Target, a maturase from the Terrabacteria group (possibly one domain of it): MHDSDFRIVTRFQSEFRGLAEYYQLAYNRHRLGLLRWITERSLTKTLGHKNKISVNKVWNRYRATWQTPAGPRRGLQVKVERGKGKKPLVARWGGVSLARRTTRVTLKDELPVVWRKRPAELIDRLMSGRCELCKAQTEVEVHHIRRLSDLRPGSQVQQPDWAKQMASRRRKALIVCRDCHSGIHSGPSVRQDSVESTLESRVR
Starting binder, a nanobody: QVQLQESGGGLVQAGGSLRLSCAASGSLSSDYLMGWYRQAPGKQREFVAISYGGATLEAGSVKGRFTISRDNAKNTVYLQMNSLEPEDTAVYYCNVYQPGAGYWGQGTQVTVSA

Computed backbone of the complex, before any changes:
Amino acid sequence: MHDSDFRIVTRFQSEFRGLAEYYQLAYNRHRLGLLRWITERSLTKTLGHKNKISVNKVWNRYRATWQTPAGPRRGLQVKVERGKGKKPLVARWGGVSLARRTTRVTLKDELPVVWRKRPAELIDRLMSGRCELCKAQTEVEVHHIRRLSDLRPGSQVQQPDWAKQMASRRRKALIVCRDCHSGIHSGPSVRQDSVESTLESRVR
Amino acid sequence: QVQLQESGGGLVQAGGSLRLSCAASGSLSSDYLMGWYRQAPGKQREFVAISYGGATLEAGSVKGRFTISRDNAKNTVYLQMNSLEPEDTAVYYCNVYQPGAGYWGQGTQVTVSA
């Protein structure tokens, strides 16, 4: 069953599209291409580790080509069948445009100097290989939010450590290992990690 | 198909310098990356540096000592390695990456003596 691979691919594509759109005016296409390459490495290694297969086998399982109005695109594709005449759910990695937009709209909304400097910082942080949450030296991924105000919990919820770190540095991107990134998306567990709960997670 | 030709390896004393080069030929897309990886005996292959057009990135472990550069007209990438340390001893591999396809050179030995 590929349901969790579907979610992983969907997450990586959504987060990279957000980063590419956010940095489109601050980065040239080659810097966005480095970010794409780093993110693709992280995606395929995440899928390989989860499924206990090599990166080459991940590509063999999921590589695809699909048509878009702008022409064919290549990447990874995960389909999840739904029964009874419903179309399958499809998650895709790839096809996000790296082209610099030169529309008149972008000329009116110049990025601040601080935003222009962040793209180089992000790539350097990502390539350091250090999780900014748990500090482990391992393969890392990018967690992205759209607004800093999204980091504030409700009045009845403790702010998680990852949100505190992003807020304290006024950052919209956090560099995390796969395990910490999964914890961010599943939310903080208040139930307490138990041996039985941990063992059930490993059985997957 | 992409073919890679590496050169520039050898034996050098600690503190010394080497320059590696790698020329790519064959079916290169307009959207490819070129870079360097290394593998020391008994260890996994590790990233050293990558380039994409005019953008470059070096691994933190070699930043400041190693510099990647690229001649796009010749499809050639260079790795300038300065201040070499014995820990830099490895086989260095050139890599071309196109989405869904990676190509590797045969590798060139770099040996740094104490």
């Amino acid at each position: 069953m590929h349901d969790s691979d579907f979610r992983i691919v969907t997450r990586f594509q959504s987060e990279f599209r957000g980063l590419a759109e956010y940095y489109q005016l601050a980065y040239n296409r080659h810097r966005l291409g480095l970010l794409r390459w780093i993110t693709e490495r992280s995606l395929t290694k995440t899928l390989g580790h989860k499924n206990k297969i090599s990166v080459n086998k991940v590509w063999n399982r999921y590589r695809a080509t699909w048509q878009t109005p702008a022409g064919p695109r290549r990447g990874l594709q995960v389909k999840v069948e739904r029964g009874k005449g419903k179309k399958p759910l499809v998650a895709r990695w790839g096809g996000v445009s790296l082209a610099r937009r030169t529309t008149r709209v972008t000329l009116k909304d110049e990025l601040p100097v601080v935003w222009r400097k962040r793209p180089a910082e992000l790539i350097d942080r990502l390539m350091s290989g250090r999780c900014e949450l748990c500090k482990a030296q391992t393969e890392v991924e990018v967690h992205h939010i759209r607004r800093l105000s999204d980091l504030r919990p409700g009045s009845q919820v403790q702010q998680p450590d990852w949100a505190k770190q992003m807020a304290s540095r006024r950052r919209k991107a956090l560099i995390v290992c796969r395990d910490c990134h999964s914890g961010i998306h599943s939310g903080p567990s208040v139930r307490q990690d138990s041996v039985e709960s941990t063992l059930e997670s490993r059985v997957r | 198909q992409v073919q890679l030709q590496e050169s520039g390896g050898g034996l050098v004393q600690a503190g010394g310098s080497l320059r590696l080069s790698c020329a790519a030929s064959g079916s290169l897309s307009s959207d490819y990356l070129m870079g360097w990886y290394r593998q020391a005996p008994g260890k996994q292959r590790e990233f050293v540096a990558i380039s994409y057009g005019g953008a470059t990135l070096e691994a933190g472990s070699v930043k400041g000592r190693f510099t990647i550069s690229r001649d796009n007209a010749k499809n050639t990438v260079y790795l300038q390695m300065n201040s070499l340390e014995p820990e830099d001893t490895a086989v260095y591999y050139c890599n071309v990456y196109q989405p869904g396809a990676g190509y590797w050179g045969q590798g060139t030995q770099v040996t740094v003596s104490a």

Maturases are proteins that help introns splice out of RNA. Residues are numbered sequentially along each chain as shown, so the nanobody numbers do not follow an antibody scheme. Structures and outcomes alike are computed, not measured: each effect below comes from how a structure prediction model scores the interface.

The site centres on a target helix that runs through Arg29, His30, Arg31, Gly33, Leu34, Arg36, Trp37, Ile38 and Glu40. It mixes positive charge with greasy patches. In the starting model, the binder's CDR1 brings Asp31 to a salt bridge with target Arg29 and Arg36, and Leu33 to Trp37. Framework Phe47 and CDR2 Ile50 also rest on Trp37. Further along CDR2, Tyr52 and Ala55 lie over the His30 to Leu34 stretch, while Leu57 fills a pocket made by Ile38, Ile123 and Met127. Framework Lys63 pairs with target Asp124. In CDR3, Tyr97 meets Trp37 and Glu40, and the backbone of Gly100 hydrogen-bonds to Arg63 on a strand.

The binding outcome for p.Ala55Asp + p.Gly100Ile, with the parent sequence as the point of comparison, is predicted to be a large loss. In the parent, CDR2 Ala55 nestles against target His30, Arg31 and Leu34, and CDR3 Gly100 gives its backbone hydrogen bond to Arg63. The model finds no dependable placement for either new side chain. Both are much bulkier than what they replace, so crowding is a likely reason, but the double mutant cannot say which mutation does the harm. The parent sequence is unchanged.

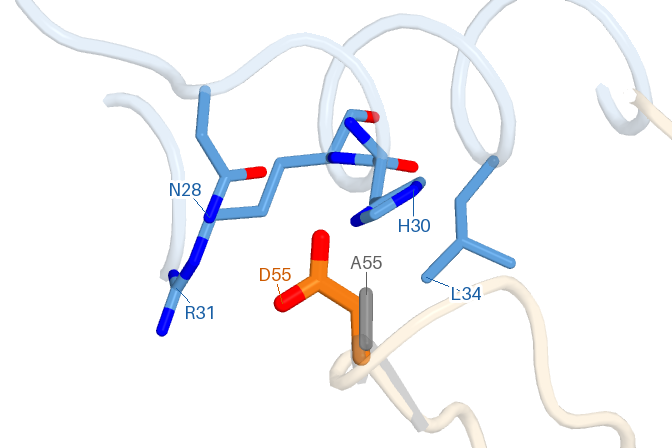
Close-up of p.Ala55Asp laid onto the earlier design's pose, with the old side chain gray, the new one orange, and target residues Asn28, His30, Arg31 and Leu34 blue. Dashes in these pictures mark polar contacts in a single prediction; the description keeps to bonds found in a majority of the models.

Introduced into this binder, p.Leu57Thr is predicted to be a severe setback for binding. Leu57 sits in CDR2 and buries its side chain among target Ile38, Ile123 and Met127, all of them hydrophobic. With Thr in its place, the model no longer settles on a reliable pose. Thr is smaller and more polar than Leu, which probably suits this greasy pocket poorly. The starting sequence remains the parent.

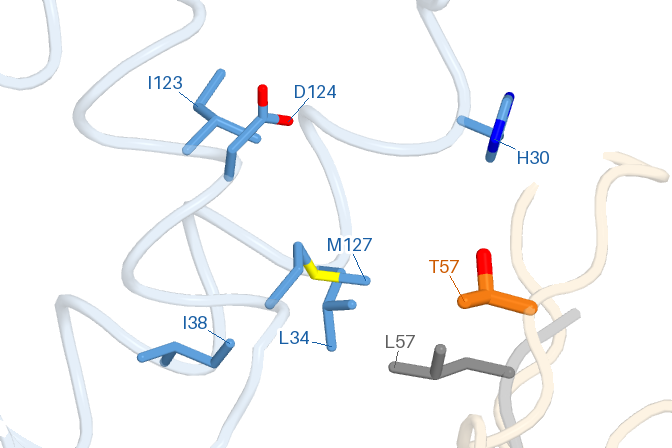
Close-up of p.Leu57Thr with target residues His30, Leu34, Ile38, Ile123, Asp124 and Met127.

According to the prediction, p.Tyr52Ser makes the binder no better or worse at holding the target. The CDR2 Tyr hydrogen-bonds to target Arg29 and lies against His30, Gly33 and Leu34. The Ser gives up Arg29 and Gly33, but its side chain hydrogen-bonds to the backbone of His30 and still touches His30 and Leu34. Binder Leu33 also picks up contact with Leu34. These gains perhaps offset the loss of the large aromatic ring. The mutation is not carried forward.

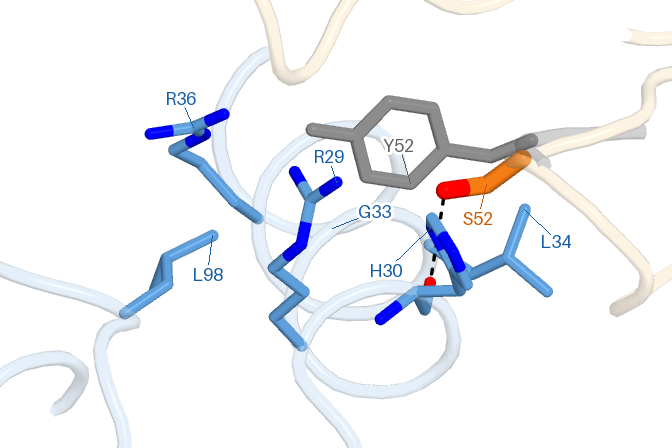
Close-up of p.Tyr52Ser with target residues Arg29, His30, Gly33, Leu34, Arg36 and Leu98.

The binding call for p.Leu57Lys against the target is a predicted loss, and a large one. This is again the CDR2 position facing Ile38, Ile123 and Met127. Lys is long enough to reach them, yet the modelled pose is not trustworthy, so no new contacts can be read from it. The likely problem is a positive charge placed where the target offers mainly hydrophobic side chains. The parent sequence stays the same.

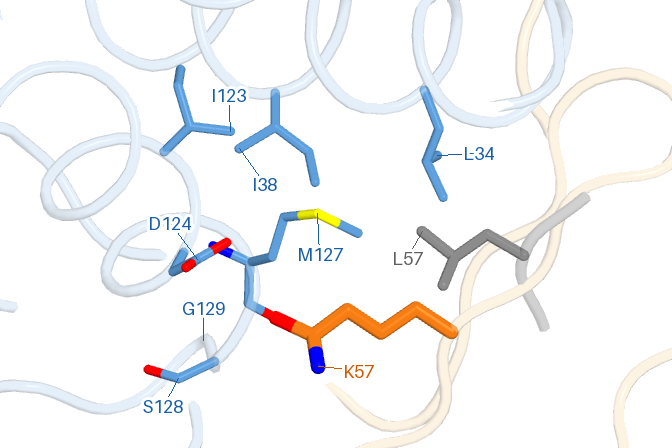
Close-up of p.Leu57Lys with target residues Leu34, Ile38, Ile123, Asp124, Met127, Ser128 and Gly129.

Once p.Ser30Ala + p.Leu57Val is made, the binder is expected to grip the target more loosely than the parent sequence does. CDR1 residue 30 has no steady contact with the target as either Ser or Ala. At CDR2 position 57, Val keeps Ile123 and Met127 but loses Ile38, while the backbone of binder Gly54 gains a hydrogen bond to His30. Val is hydrophobic but shorter than Leu, so it may underfill the pocket. That is an inference, since the two mutations are tested together. Neither is kept.

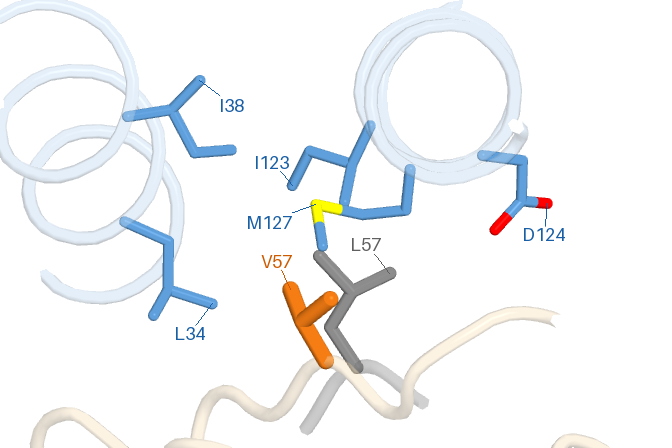
Close-up of p.Leu57Val with target residues Leu34, Ile38, Ile123, Asp124 and Met127.

The binding outcome for p.Leu33Tyr, with the parent sequence as the point of comparison, is predicted to be a gain. The CDR1 Leu touches only target Trp37. The Tyr keeps that contact, adds Gly33 and Arg36, and hydrogen-bonds through its side chain to both Arg36 and the backbone of Gly33. The backbone of Gly54 gains a hydrogen bond to His30, while Tyr97 moves off Trp37. An aromatic ring with a polar hydroxyl plausibly suits a surface where Trp and Arg sit side by side. The mutant becomes the new parent sequence.

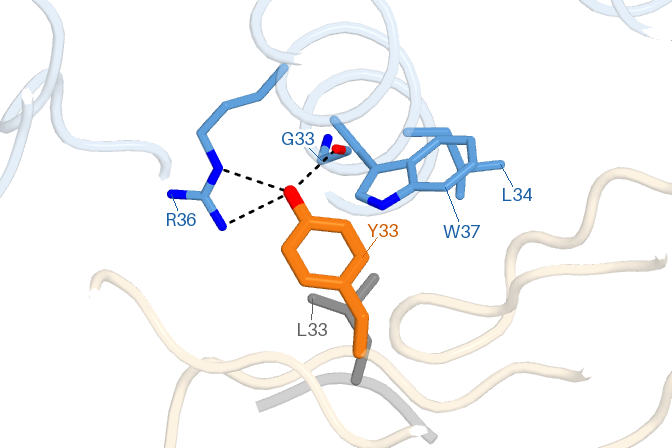
Close-up of p.Leu33Tyr with target residues Gly33, Leu34, Arg36 and Trp37.

Introduced into this binder, p.Gly54Val + p.Ala101Leu is predicted to be a neutral change for binding. In CDR2, Val54 keeps the backbone hydrogen bond to target His30 and adds side-chain contact with it. In CDR3, Ala101 has no steady contact, and Leu101 only grazes Arg74, although the backbone of neighbouring Pro99 now hydrogen-bonds to Arg74. The contacts do not explain why these additions bring no benefit. The parent sequence, with Tyr33, stands.

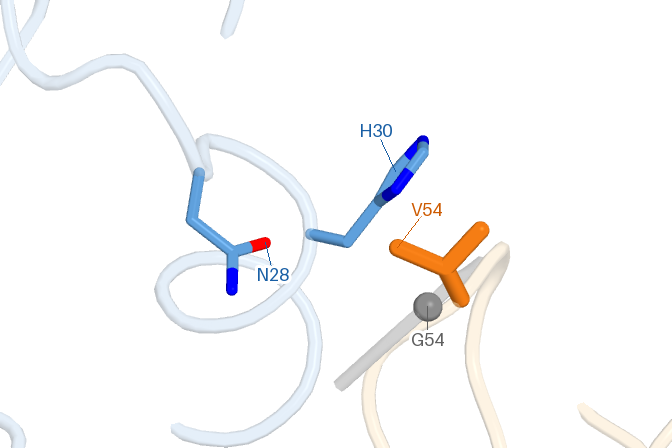
Close-up of p.Gly54Val with target residues Asn28 and His30.

According to the prediction, p.Ala55Gly + p.Leu57Pro makes the binder much worse at holding the target. Both positions are in CDR2: Ala55 touches His30, Arg31 and Leu34, and Leu57 now touches Ile38 and Met127. Neither replacement has a pose that can be relied on. Gly removes a small contact and Pro swaps a flexible greasy side chain for a small rigid one, so a poorer fit is plausible. The pair does not reveal how the damage divides. Neither mutation is carried forward.

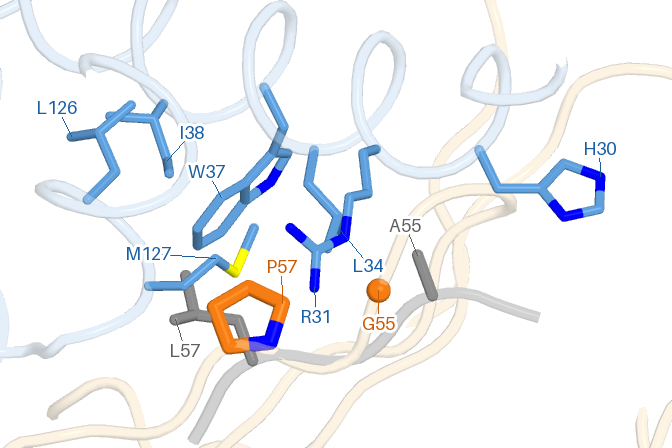
Close-up of p.Leu57Pro + p.Ala55Gly laid onto the earlier design's pose, with target residues His30, Arg31, Leu34, Trp37, Ile38, Leu126 and Met127.

The binding call for p.Gly100Ala + p.Ala101Trp against the target is a predicted gain. Both residues are at the tip of CDR3. Ala100 keeps the backbone hydrogen bond to Arg63 and adds contact with Trp59, Arg63 and Arg74. Trp101 lies against Arg63 and Arg74, where Ala101 has no steady contact, and the backbone of Pro99 hydrogen-bonds to Arg74. A broad aromatic ring can stack well on Arg side chains, which may contribute, but the two mutations are not separated. Both enter the parent sequence alongside Tyr33.

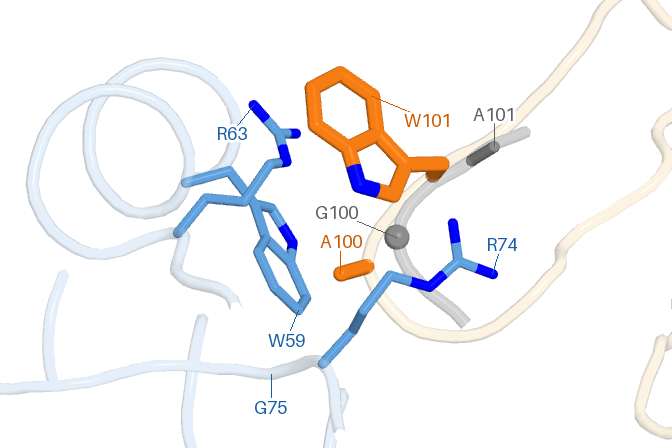
Close-up of p.Gly100Ala + p.Ala101Trp with target residues Trp59, Arg63, Arg74 and Gly75.

Once p.Ile50Arg is made, the binder is expected to grip the target far more loosely than the parent sequence does. Ile50, in CDR2, rests its hydrophobic side chain on target Trp37. The model gives no dependable position for the Arg. A likely reason is charge: the mutation puts a positive group in a greasy spot on a helix that already carries several Arg residues. The parent sequence keeps Ile50.

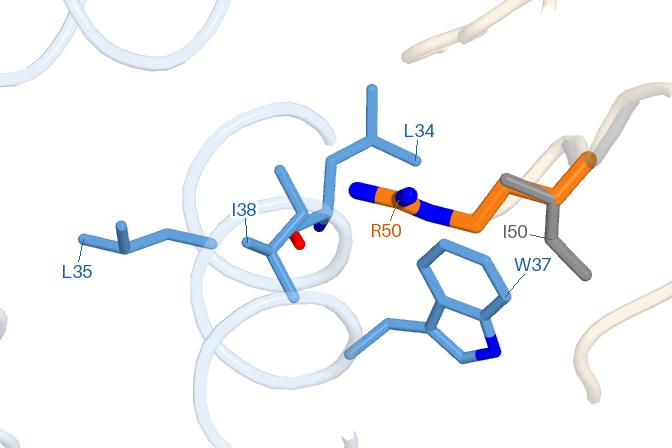
Close-up of p.Ile50Arg laid onto the earlier design's pose, with target residues Leu34, Leu35, Trp37 and Ile38.

The binding outcome for p.Ile50Gln, with the parent sequence as the point of comparison, is predicted to be a large loss. Here the pose does show contacts: Gln still touches Trp37 and adds Leu34, and Tyr52 also gains Leu34, while Tyr33 loses its packing against Arg36. That tally alone does not account for so large a drop. Gln is polar where Ile is hydrophobic, and burying it against Trp37 and Leu34 probably carries a cost. The mutation is dropped.

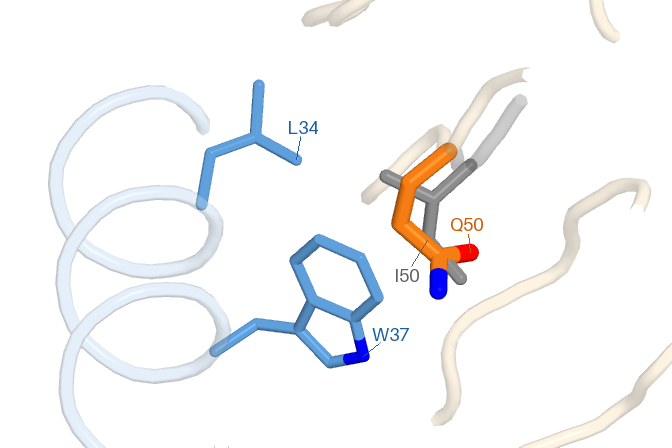
Close-up of p.Ile50Gln with target residues Leu34 and Trp37.

Introduced into this binder, p.Ala100Lys is predicted to be a setback for binding. The CDR3 Ala touches Trp59, Arg63 and Arg74 and hydrogen-bonds to Arg63 through its backbone. Lys keeps only the contact with Arg74 and hydrogen-bonds to Thr65 instead. Nearby, Pro99 loses its backbone hydrogen bond to Arg74 and Trp101 loses Arg63, though Tyr52 gains a hydrogen bond to Arg36. Bringing a positive charge up to two Arg residues likely causes repulsion. Ala100 stays in the parent sequence.

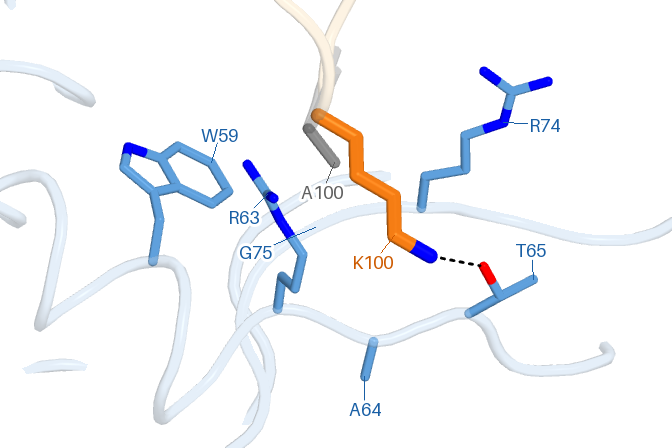
Close-up of p.Ala100Lys with target residues Trp59, Arg63, Ala64, Thr65, Arg74 and Gly75.

According to the prediction, p.Thr56Met makes the binder no better or worse at holding the target. Thr56 is in CDR2 but at the margin of the interface, with only slight contact with target Leu34. The longer, greasier Met makes no more of that contact than Thr does, which fits the flat result. The parent sequence is unchanged.

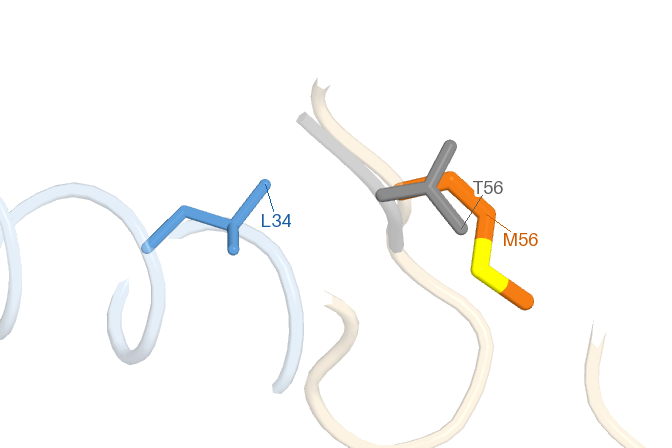
Close-up of p.Thr56Met with target residue Leu34.

The binding call for p.Tyr33Ile against the target is a predicted loss, and a large one. Tyr33 in CDR1 touches Gly33, Arg36 and Trp37 and hydrogen-bonds to Arg36 and to the backbone of Gly33. Ile keeps only Trp37. Around it, Asp31 loses its salt bridge with Arg36, Tyr52 leaves Leu98, and Gly54 loses its backbone hydrogen bond to His30. Ile50 gains Leu34 in return. Ile has neither a ring nor a polar group, so it probably cannot replace what Tyr does here. Tyr33 is retained.

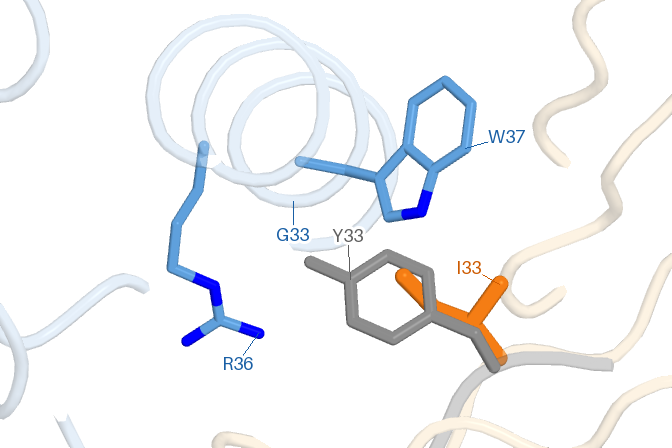
Close-up of p.Tyr33Ile with target residues Gly33, Arg36 and Trp37.

Once p.Ala55Ser is made, the binder is expected to grip the target about as tightly as the parent sequence does. The CDR2 residue touches His30, Arg31 and Leu34 both before and after. Ser is only slightly larger than Ala, and its hydroxyl finds no new partner in the model, which is consistent with the even result. The parent sequence keeps Ala55.

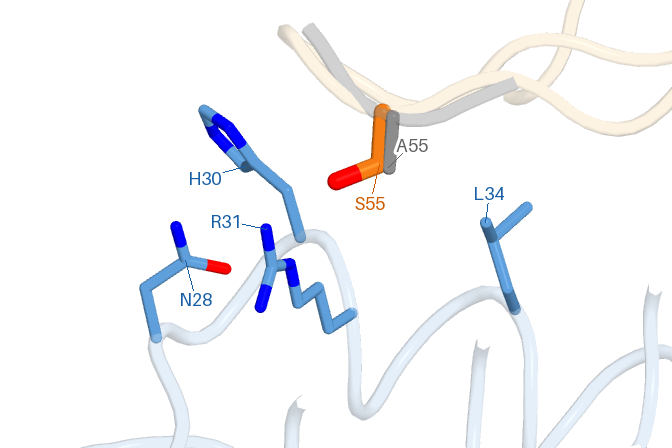
Close-up of p.Ala55Ser with target residues Asn28, His30, Arg31 and Leu34.

The best design overall is therefore the parent sequence carrying p.Leu33Tyr + p.Gly100Ala + p.Ala101Trp, which is predicted to bind far better than the starting nanobody.

Final binder: QVQLQESGGGLVQAGGSLRLSCAASGSLSSDYYMGWYRQAPGKQREFVAISYGGATLEAGSVKGRFTISRDNAKNTVYLQMNSLEPEDTAVYYCNVYQPAWGYWGQGTQVTVSA

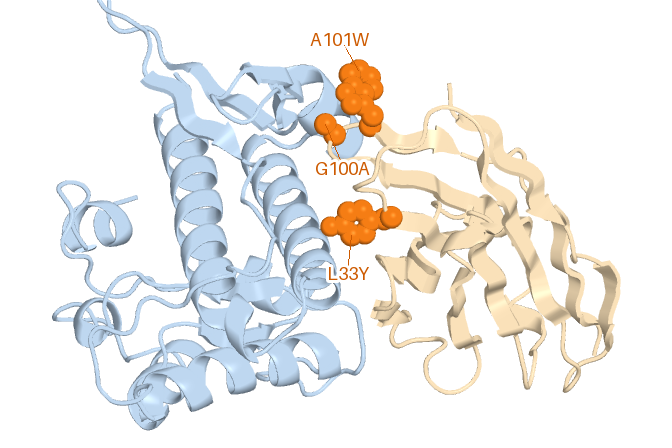
The whole final complex, with the target pale blue, the binder pale orange, and the side chains that differ from the start shown as orange spheres.

The predictions favor a binder that gives this target hydrophobic and aromatic side chains at a few key places. Position 33 wants Tyr, which reaches Trp37, Arg36 and Gly33 together; Leu is predicted to be weaker, and Ile much weaker. Position 50 wants a greasy side chain such as Ile on Trp37, since Arg and Gln both cost a great deal. Position 57 wants Leu: Thr and Lys each fail badly, and Val and Pro also do poorly, though each of those two is tested with a second mutation.

At the CDR3 tip, Ala100 with Trp101 suits the surface of Trp59, Arg63 and Arg74. Their separate shares are unknown, but Lys at 100 is predicted to be worse than Ala. Position 55 accepts Ala or Ser. Asp and Gly appear there only in failing pairs, so the evidence against them is weaker. Positions 52 and 56 look tolerant, each judged from a single mutation, with Tyr52 tested only in the starting background. Asp31, Phe47 and Tyr97 also make contacts in the final model, but they are never mutated, so their importance is untested.

What to avoid, above all, is added positive charge: Lys57, Arg50 and Lys100 are all predicted to hurt. Polar side chains in the greasy spots at 50 and 57 come next. Extra contacts alone are no guarantee either, as the Val54 and Leu101 pair and Gln50 show.